# Antibody Fv variants against a bacterial PqqD family protein

Target, a bacterial PqqD family protein: MKRKESFLLQQVGDENLLVPIGAQVMDTNGIITLNASAVLIWEQLVEEKTEAELAAGLVERFDVGHDRAVADVRTFIGELRENGLLA

Starting Fv, numbered sequentially along each chain: VH: EVQLQQSGAELVKPGASVKLSCTASGFSIKSSAMHWVKQRPEQGLEWIGRIDPDNGDTKYDPKFQGKATITADTSSNSAYLQLSSLTSEDTAVYYCSRESKIAGILYWGQGTLVTVSA VL: DIQMTQSPSSLSASLGGKVTITCKASQDVSKKLAWYQHKPGKGPRLLIHYASNLRPGIPSRFSGSGSGRDYSFSISNLEPEDIATYYCLQERDLYTFGGGTKLEIK

Predicted starting complex, target first:
Amino acid sequence: MKRKESFLLQQVGDENLLVPIGAQVMDTNGIITLNASAVLIWEQLVEEKTEAELAAGLVERFDVGHDRAVADVRTFIGELRENGLLA
Amino acid sequence: EVQLQQSGAELVKPGASVKLSCTASGFSIKSSAMHWVKQRPEQGLEWIGRIDPDNGDTKYDPKFQGKATITADTSSNSAYLQLSSLTSEDTAVYYCSRESKIAGILYWGQGTLVTVSA
Amino acid sequence: DIQMTQSPSSLSASLGGKVTITCKASQDVSKKLAWYQHKPGKGPRLLIHYASNLRPGIPSRFSGSGSGRDYSFSISNLEPEDIATYYCLQERDLYTFGGGTKLEIK
């Protein structure tokens, strides 16, 4: 799975925002905000990644168990898909 | 599936303390903030505070400073709310909740009723 | 800290009708404002985030708008399941709920 390239990650104050650009503006219901762990995953999705590869990033950054990291990744990928953020 | 399972109802006396638990499944509590919210029928919803999972930092609404203590235990994937010096004003349903990674408080527990009665 | 004034405190409306609820903040919240539906015995349900972003799966008859200090929430084509209490929540500086709006459908 891979992120859409039609979003620009911007920091406004202490918030991380995905701002749609180009044709995506017509298809998006507004500005989307990401928490810190979401930014970590979002930046990895510039390239094609598997759930296992993304989970390894969470294990390293947050020192969580592997099974919990995989579950957390699946939840976040579901959120990305629901919001139309995956290519 | 994301679930937040809260501990059972509490009947407690004025002046005592109580500690409520919230156990998460389907995500790690370390990767998104956890919140506690008080609900009294006549007072509506009141935000109590949050715990930042990255560094363990807490923030509270000023009305709950000294009343509420939020903690987390990553080994049990659980968050806790401790309420001290209980009075009748603390009788309420207490919700734990979690921010989604795309933002917003999205996931909620079933609520825990605390009744403070002499 | 930021205070939220939500109006009205209660509403009664007919099926198929439209209602509008407002929240005014004591200072600019920069669209960091959410709308929740709350029914007895359940946790609140997020409807709208960042003033106007409809949560996936929420019917399009729900809408939000506003900026700065002034925000609006509307439900069109009212259905029986819309009986609930509705809250705004500012997220700009800590978190503050509005006082709530109890919706009845007659």
């Amino acid at each position: 799975m891979k992120r859409k390239e039609s979003f620009l990650l911007q920091q406004v104050g202490d918030e991380n925002l995905l701002v749609p650009i180009g044709a995506q503006v017509m298809d998006t219901n507004g500005i989307i905000t990401l928490n810190a762990s979401a930014v970590l995953i979002w930046e990895q999705l510039v390239e094609e990644k598997t759930e296992a590869e993304l989970a390894a990033g969470l294990v390293e950054r947050f020192d969580v168990g592997h099974d919990r990291a995989v579950a957390d990744v699946r939840t976040f990928i579901g959120e990305l898909r629901e919001n139309g953020l995956l290519a | 599936e994301v679930q937040l399972q809260q501990s059972g109802a509490e009947l407690v006396k004025p002046g005592a303390s109580v500690k409520l638990s919230c156990t998460a499944s389907g995500f790690s509590i370390k990767s998104s903030a956890m919140h506690w919210v008080k609900q009294r029928p006549e007072q509506g919803l009141e935000w109590i505070g949050r715990i930042d999972p990255d560094n363990g930092d807490t923030k509270y609404d000023p009305k709950f400073q000294g009343k509420a203590t939020i903690t987390a235990d990553t080994s049990s994937n659980s968050a806790y709310l401790q309420l001290s010096s209980l009075t009748s004003e603390d009788t309420a349903v207490y919700y734990c909740s979690r921010e989604s990674k795309i933002a917003g408080i999205l996931y909620w527990g079933q609520g825990t009723l605390v009744t403070v009665s002499a | 800290d930021i205070q939220m004034t939500q109006s009205p405190s209660s509403l009664s409306a007919s099926l198929g009708g439209k209602v509008t609820i407002t929240c005014k903040a004591s200072q600019d919240v920069s669209k960091k404002l959410a709308w929740y539906q709350h029914k007895p015995g359940k946790g609140p349900r997020l409807l709208i985030h960042y003033a106007s972003n409809l949560r996936p799966g929420i019917p399009s008859r729900f809408s939000g708008s506003g900026s700065g200090r002034d925000y609006s929430f509307s439900i069109s084509n009212l259905e029986p399941e819309d009986i609930a209490t509705y809250y705004c929540l500012q997220e700009r500086d800590l978190y503050t709920f509005g006082g709530g709006t109890k919706l009845e459908i007659k």

All structures and changes in binding described here are predicted, and none is measured.

## Heavy Ile102 to Phe

Swapping Ile102 for Phe in CDR-H3 lowers predicted affinity. The isoleucine rests among target Ile32, Phe76, Glu79 and Leu80, where a strand meets a helix. The mutant has no reliable pose, but an aromatic ring may be too bulky for this largely hydrophobic site.

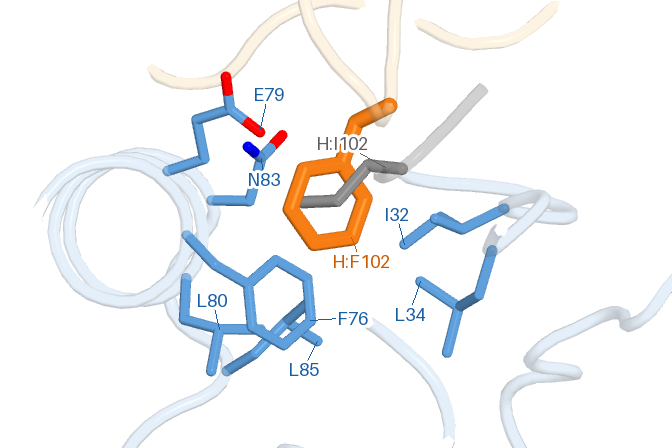
Heavy Ile102 to Phe near target Ile32, Phe76 and Leu80, with the old side chain gray, the new one orange and the target blue. Each close-up shows one of several predicted models, with close polar atoms joined by dashes; a bond that most other predictions lack is treated as absent in the text.

## Heavy Ala103 to Thr

Thr in place of Ala103 is predicted to be damaging. This CDR-H3 alanine only grazes target Thr33, and the mutant cannot be placed confidently. Branching might crowd the target strand, though the contacts do not establish a cause.

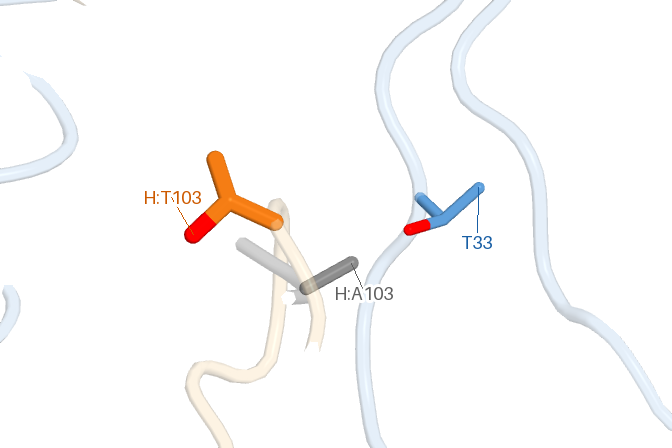
Heavy Ala103 to Thr, overlaid on the parent pose beside target Thr33.

## Heavy Lys30 to Glu, Ile102 to Leu and Tyr107 to Arg

This mutant is less likely to bind, by the model, and its pose is uncertain. In the parent sequence, Lys30 of CDR-H1 hydrogen-bonds to the backbone of target Phe62, and Tyr107 of CDR-H3 to target Glu79. Glutamate cannot donate the former bond, while leucine reshapes the hydrophobic contact at 102. No swap can be singled out.

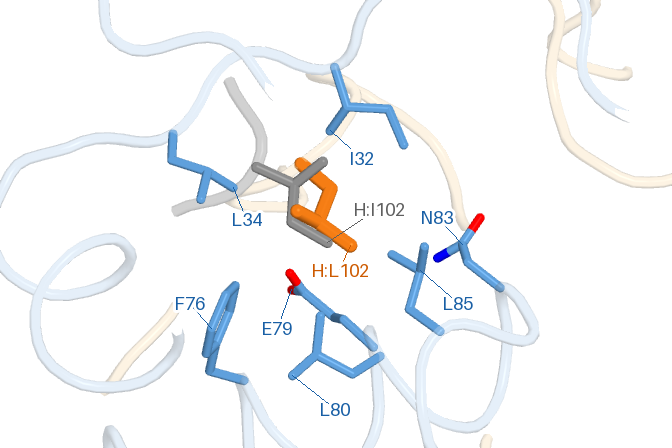
Heavy Ile102 to Leu among target Ile32, Leu34, Phe76 and Leu80.

## Heavy Ser100 to Trp and Tyr107 to Asn

Predicted affinity is lower with these CDR-H3 swaps, and no dependable pose emerges. Ser100 lies at the fringe of target Asn35 and Glu79. Tryptophan may not fit there, and the shorter Asn107 may fall short of Glu79, which the tyrosine reaches.

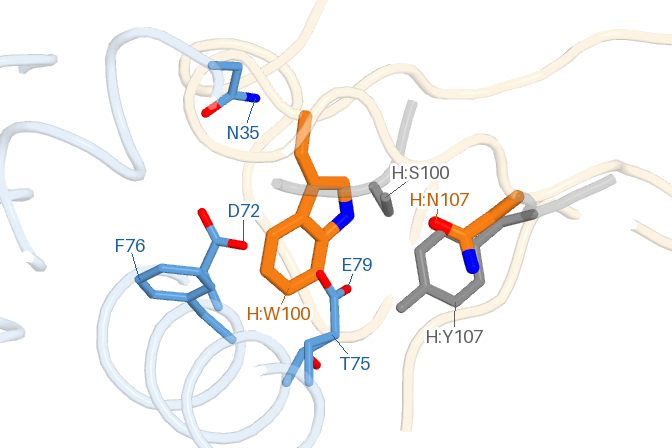
Heavy Ser100 to Trp and Tyr107 to Asn, overlaid on the parent pose near target Asn35 and Glu79.

## Light Asn53 to Thr

Changing Asn53 to Thr in CDR-L2 is predicted to be advantageous, and this mutant becomes the parent sequence. Threonine keeps the contact with target Gly30 and the hydrogen bond to the Ile31 backbone. It also meets target Asn29, to which light Leu54 now forms a backbone hydrogen bond.

The compact, branched side chain probably fits this target loop more closely. Heavy Lys101 and Ile102 lose backbone bonds but gain contact with target Ser37 and Leu34, respectively.

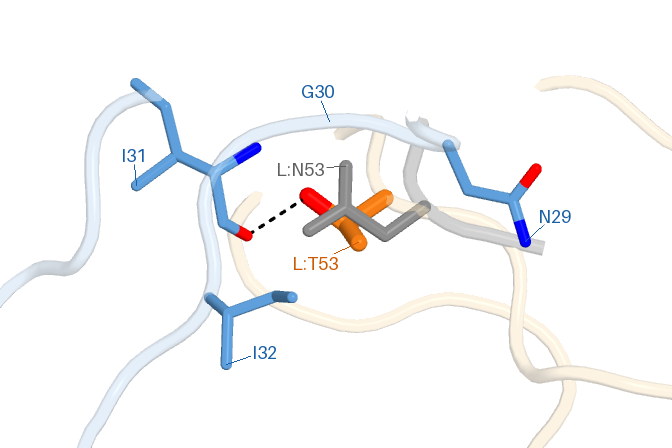
Light Asn53 to Thr beside target Asn29, Gly30 and Ile31.

## Heavy Ser28 to Thr, Ser100 to Gly and Ile102 to Val, with light Pro56 to Gly

Together these swaps raise predicted affinity, and all enter the parent sequence. In CDR-H1, Thr28 extends serine's contact with target Arg68 to Val64 and Asp72. Val102 gives up target Ile32 and Asn83 but keeps Leu34 and Phe76, and its backbone bonds to Glu79. Gly100 remains peripheral. Light Gly56 trades proline's packing on target Glu82 and Asn83 for a backbone hydrogen bond to Asn83.

Heavy Ala103 also pairs backbone to backbone with target Thr33. Smaller side chains may let the loops settle closer, although the credit cannot be divided.

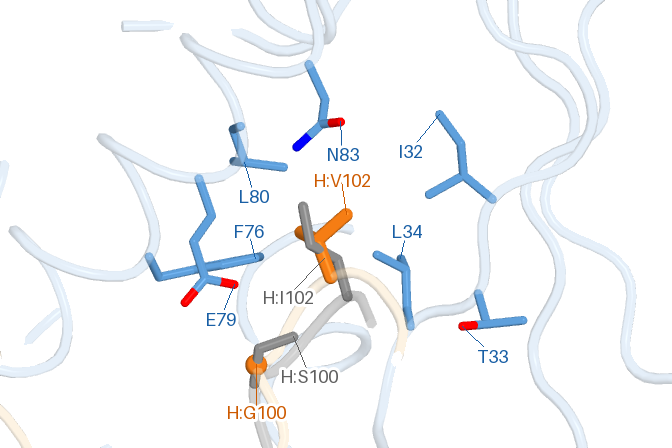
Heavy Ile102 to Val and Ser100 to Gly near target Thr33, Leu34, Phe76 and Glu79.

## Heavy Thr28 to Ala, Asp54 to Asn and Gly100 to Tyr, with light Gly56 to Leu

Predicted affinity falls sharply, and the model finds no trustworthy pose. Ala28 has less to offer target Val64, Arg68 and Asp72. Asn54, in CDR-H2, lacks the charge for aspartate's salt bridge to target Arg61, and both glycines acquire bulky side chains. Any of these could contribute.

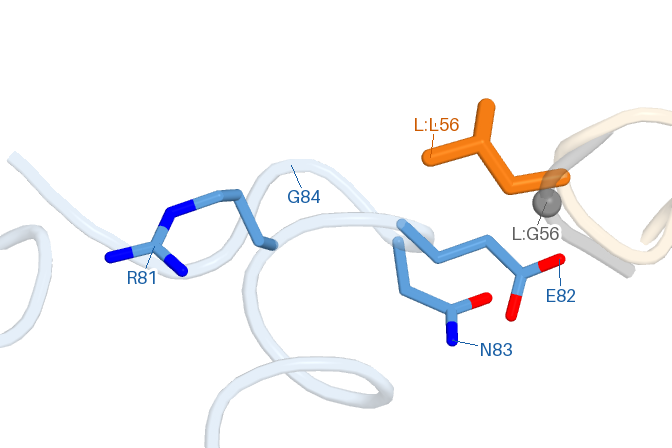
Light Gly56 to Leu, overlaid on the parent pose near target Glu82 and Asn83.

## Heavy Thr28 to Ser and Lys101 to Phe, with light Thr53 to Asn

The combination is predicted to be damaging. Phe101, in CDR-H3, loses lysine's salt bridge to target Asp72 but spreads across Ser37, Ala38, Asp72, Thr75, Phe76 and Glu79. Ser28 loses target Val64, and light Asn53 only skims the target loop, without its bond to Ile31. These reversions undo parts of earlier gains, so the ring need not be responsible.

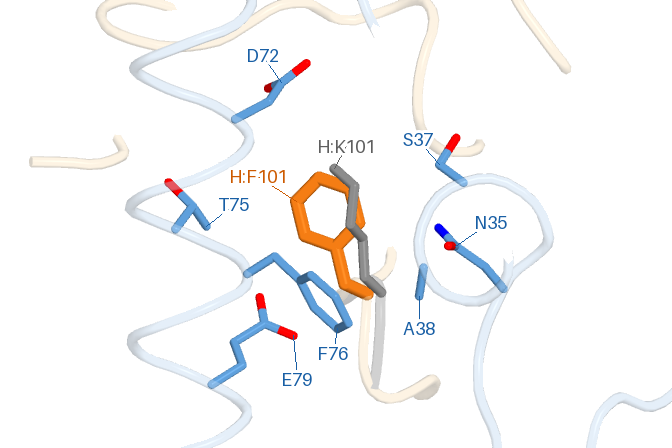
Heavy Lys101 to Phe among target Ser37, Ala38, Asp72 and Phe76.

## Heavy Gly26 to Lys and Thr28 to Asp

By the model, this CDR-H1 mutant is much less likely to bind. Lys26 retains the backbone bond to target Thr75, and Asp28 gains a salt bridge to target Arg68. However, position 28 no longer packs against target Asp72, and heavy Val2 leaves Thr75. Repulsion from Asp72 or strain from replacing glycine may outweigh the new ion pair.

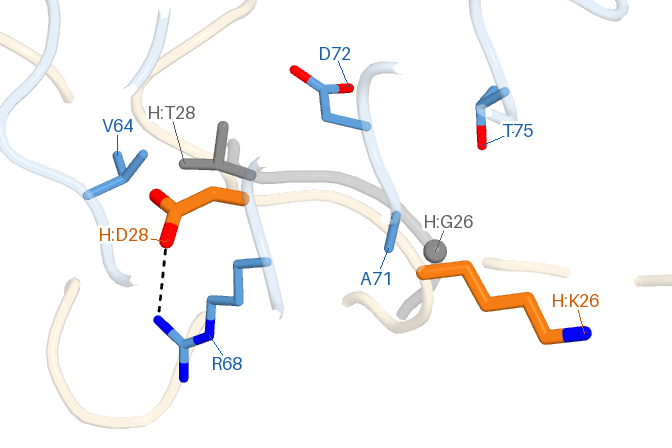
Heavy Thr28 to Asp and Gly26 to Lys near target Arg68, Asp72 and Thr75.

## Heavy Lys30 to Gly and Ser31 to Asp, with light Tyr50 to Phe

These swaps give lower predicted affinity. Gly30 loses hold of target Phe62. Asp31 still bonds to target Asn35 and Ser37, but loses serine's Phe62 contact and its hydrogen bond to Asp72, plausibly because the carboxylates repel. Light Phe50, in CDR-L2, keeps target Ile31 but loses Leu17. The salt bridge from heavy Asp54 to target Arg61 also disappears.

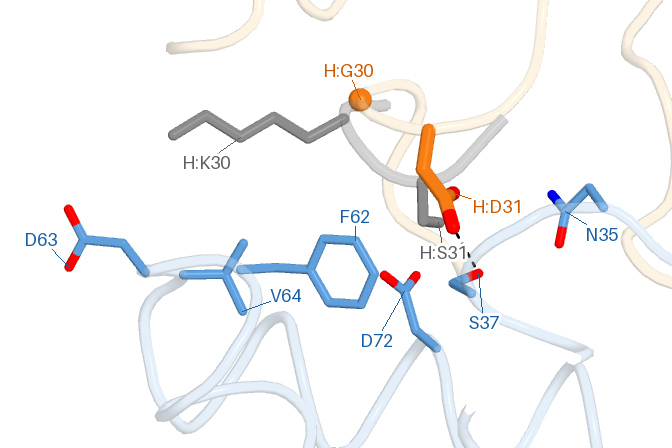
Heavy Ser31 to Asp and Lys30 to Gly near target Ser37, Phe62 and Asp72.

## Heavy Lys30 to Ile, Asp57 to Glu and Lys101 to Phe

Predicted affinity is higher, and the parent sequence takes on these swaps. Ile30 gives up lysine's hydrogen bond but keeps a nonpolar contact with target Phe62. Position 57 in CDR-H2 has no lasting contact before or after. Phe101 again lies across the target helices, from Ser37 and Ala38 to Thr75 and Phe76, and preserves its backbone bonds to Asn35 and Glu79.

Both heavy Lys101 and Arg98 lose their salt bridges to target Asp72. Broader hydrophobic packing may compensate, though no swap is tested alone.

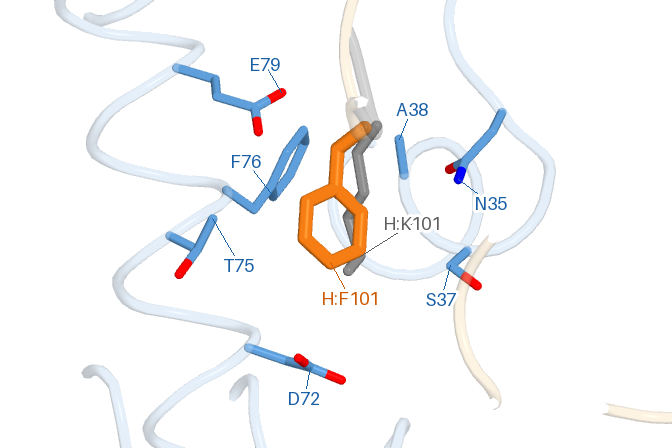
Heavy Lys101 to Phe beside target Ala38, Thr75, Phe76 and Glu79.

## Heavy Leu106 to Asn

Replacing Leu106 with Asn in CDR-H3 makes binding less likely, by the model. Leucine leans on target Glu79, whereas asparagine makes no stable contact. Even a charged residue has a nonpolar stem, which leucine probably covers better.

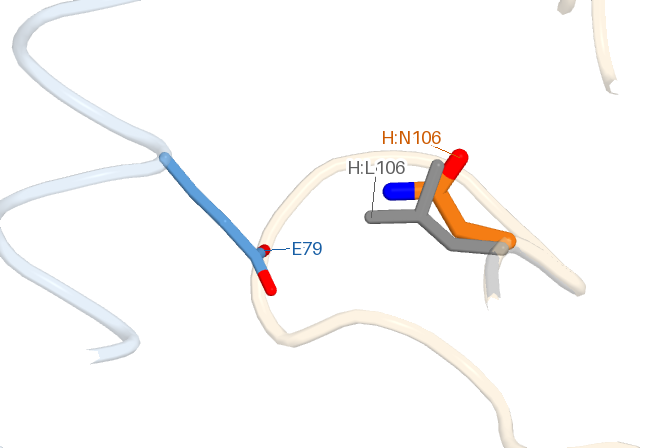
Heavy Leu106 to Asn beside target Glu79.

## Light Gly56 to Leu

On its own, Gly56 to Leu lowers predicted affinity. Leucine touches target Glu82 but forfeits the backbone hydrogen bond to Asn83. Heavy Val102 and light Tyr50 pick up contacts, yet glycine's close approach to the target helix appears to be worth more.

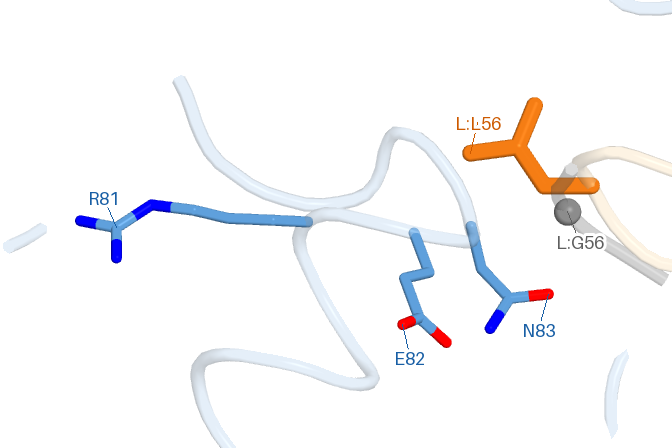
Light Gly56 to Leu near target Arg81, Glu82 and Asn83.

## Heavy Ile30 to Lys, Ser31 to His and Val102 to Ile

This set is predicted to be severely damaging. Lys30 exchanges packing on target Phe62 for a bond to its backbone. His31 bonds to target Asn35, Ser37 and Asp72 and reaches Leu58, while Ile102 shifts from target Leu34 and Phe76 toward Leu80. Heavy Asp54 loses target Arg61 and Phe62. The larger residues may displace the loops despite histidine's added contacts.

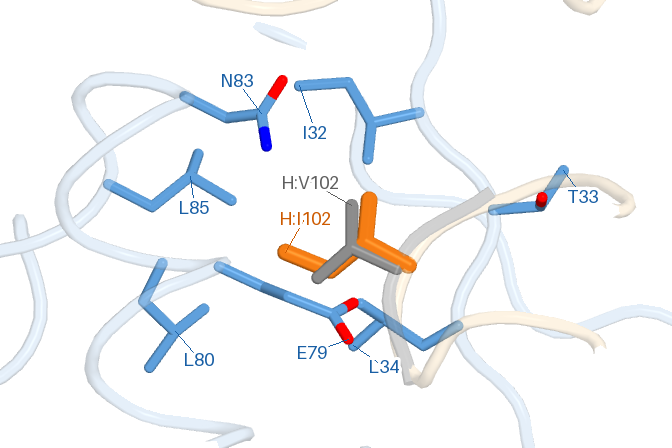
Heavy Val102 to Ile near target Leu34, Glu79 and Leu80.

## Heavy Phe101 to Leu and light Arg55 to His

Predicted affinity drops with this pair. Leu101 retains the backbone bonds but no longer covers target Asp72 and Thr75. In CDR-L2, His55 merely brushes target Glu82, where arginine forms a salt bridge. Heavy Ala103 also loses its pairing with target Thr33. Reduced coverage and lost charge are both plausible causes.

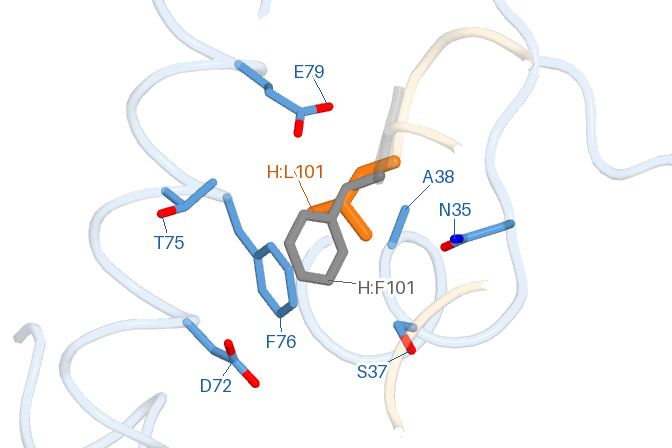
Heavy Phe101 to Leu among target Ala38, Asp72, Thr75 and Phe76.

## Heavy Ser31 to Arg

With Arg replacing Ser31, predicted affinity is far lower. Serine hydrogen-bonds to target Asn35 and Ser37 through its backbone, and also bonds to Asp72. Arginine keeps only the contact with target Phe62, and heavy Asp54 loses Arg61. Although its charge complements Asp72, it is probably too large for a site where Asp and His also accompany predicted losses.

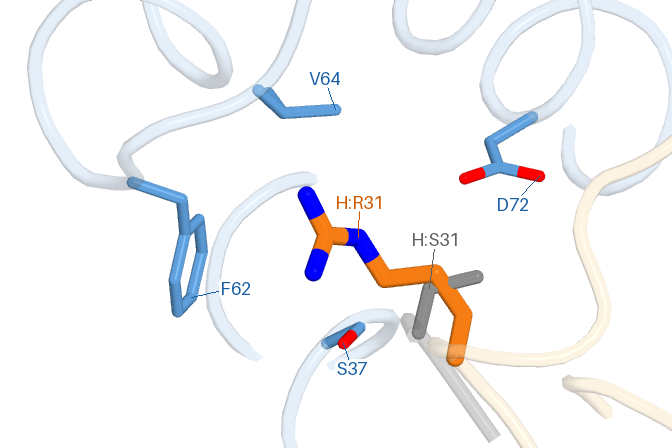
Heavy Ser31 to Arg near target Ser37, Phe62 and Asp72.

## Heavy Gly26 to Tyr and Ser32 to Tyr

These CDR-H1 swaps make binding far less likely, by the model. Tyr26 loses the backbone bond to target Thr75, and Tyr32 loses serine's bond to target Asn35. Heavy Ile30 and Ser31 leave target Phe62, and Asp54 again loses Arg61, suggesting that the rings push this region away.

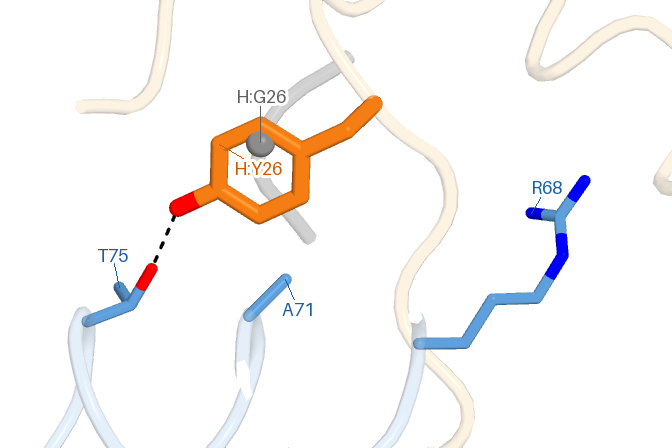
Heavy Gly26 to Tyr near target Arg68, Ala71 and Thr75.

## Heavy Phe27 to Met and Ser32 to Gly

This CDR-H1 pair is predicted to be advantageous and is kept. Flexible Met27 settles against target Thr75, which phenylalanine hardly reaches. Gly32 gives up the hydrogen bond to target Asn35, but heavy Glu99 now bonds to and packs against that residue. Removing the serine side chain may make room, although the swaps are not separated.

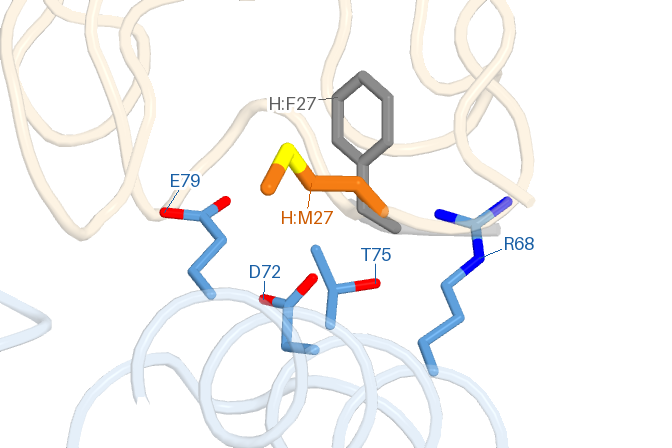
Heavy Phe27 to Met near target Asp72 and Thr75.

## The final design

The Met27 and Gly32 mutant is the best overall, with a confidently modelled interface and much higher predicted affinity than the start. It also carries heavy Thr28, Ile30, Glu57, Gly100, Phe101 and Val102, and light Thr53 and Gly56.

Final sequence: VH: EVQLQQSGAELVKPGASVKLSCTASGMTIISGAMHWVKQRPEQGLEWIGRIDPDNGETKYDPKFQGKATITADTSSNSAYLQLSSLTSEDTAVYYCSREGFVAGILYWGQGTLVTVSA VL: DIQMTQSPSSLSASLGGKVTITCKASQDVSKKLAWYQHKPGKGPRLLIHYASTLRGGIPSRFSGSGSGRDYSFSISNLEPEDIATYYCLQERDLYTFGGGTKLEIK

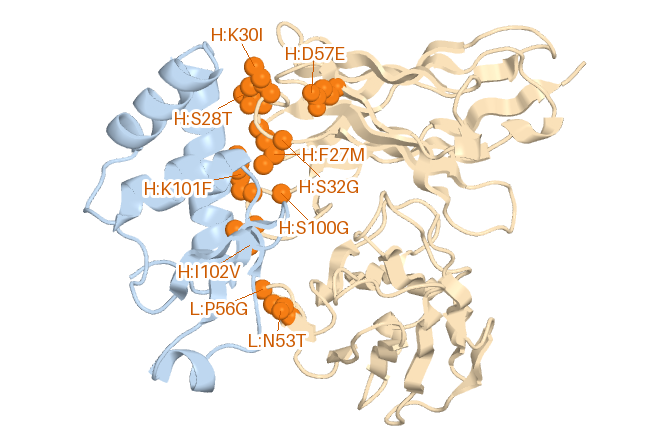
The final complex, with the target pale blue, the binder pale orange and side chains that differ from the start as orange spheres.

## What this target wants from a binder

The predictions favor a hydrophobic CDR-H3 tip around target Phe76, with a broad ring at heavy 101 and a compact branched residue at 102. Backbone bonds to target Thr33, Asn35 and Glu79 hold it in place. Heavy Ala103 is best left small, with Leu106 and Tyr107 against Glu79.

In CDR-H1, they favor Ser31 for its bonds to target Asn35, Ser37 and Asp72. Support comes from Thr28 against target Arg68 and Asp72, and nonpolar residues at 27 and 30 against Thr75 and Phe62, though these arrive only in combinations. Heavy Asp54 supplies an acid for target Arg61, a pairing lost in several mutants with lower predicted affinity.

On the light chain, the model prefers Thr53 at the target loop around Gly30, positively charged Arg55 opposite Glu82, and Gly56 beside Asn83.

The predictions argue against bulk at heavy 31, 102 and 103 and light 56, and less directly at heavy 26, 32 and 100. An added contact or salt bridge seems to count for little if it disturbs the close fit of the loops.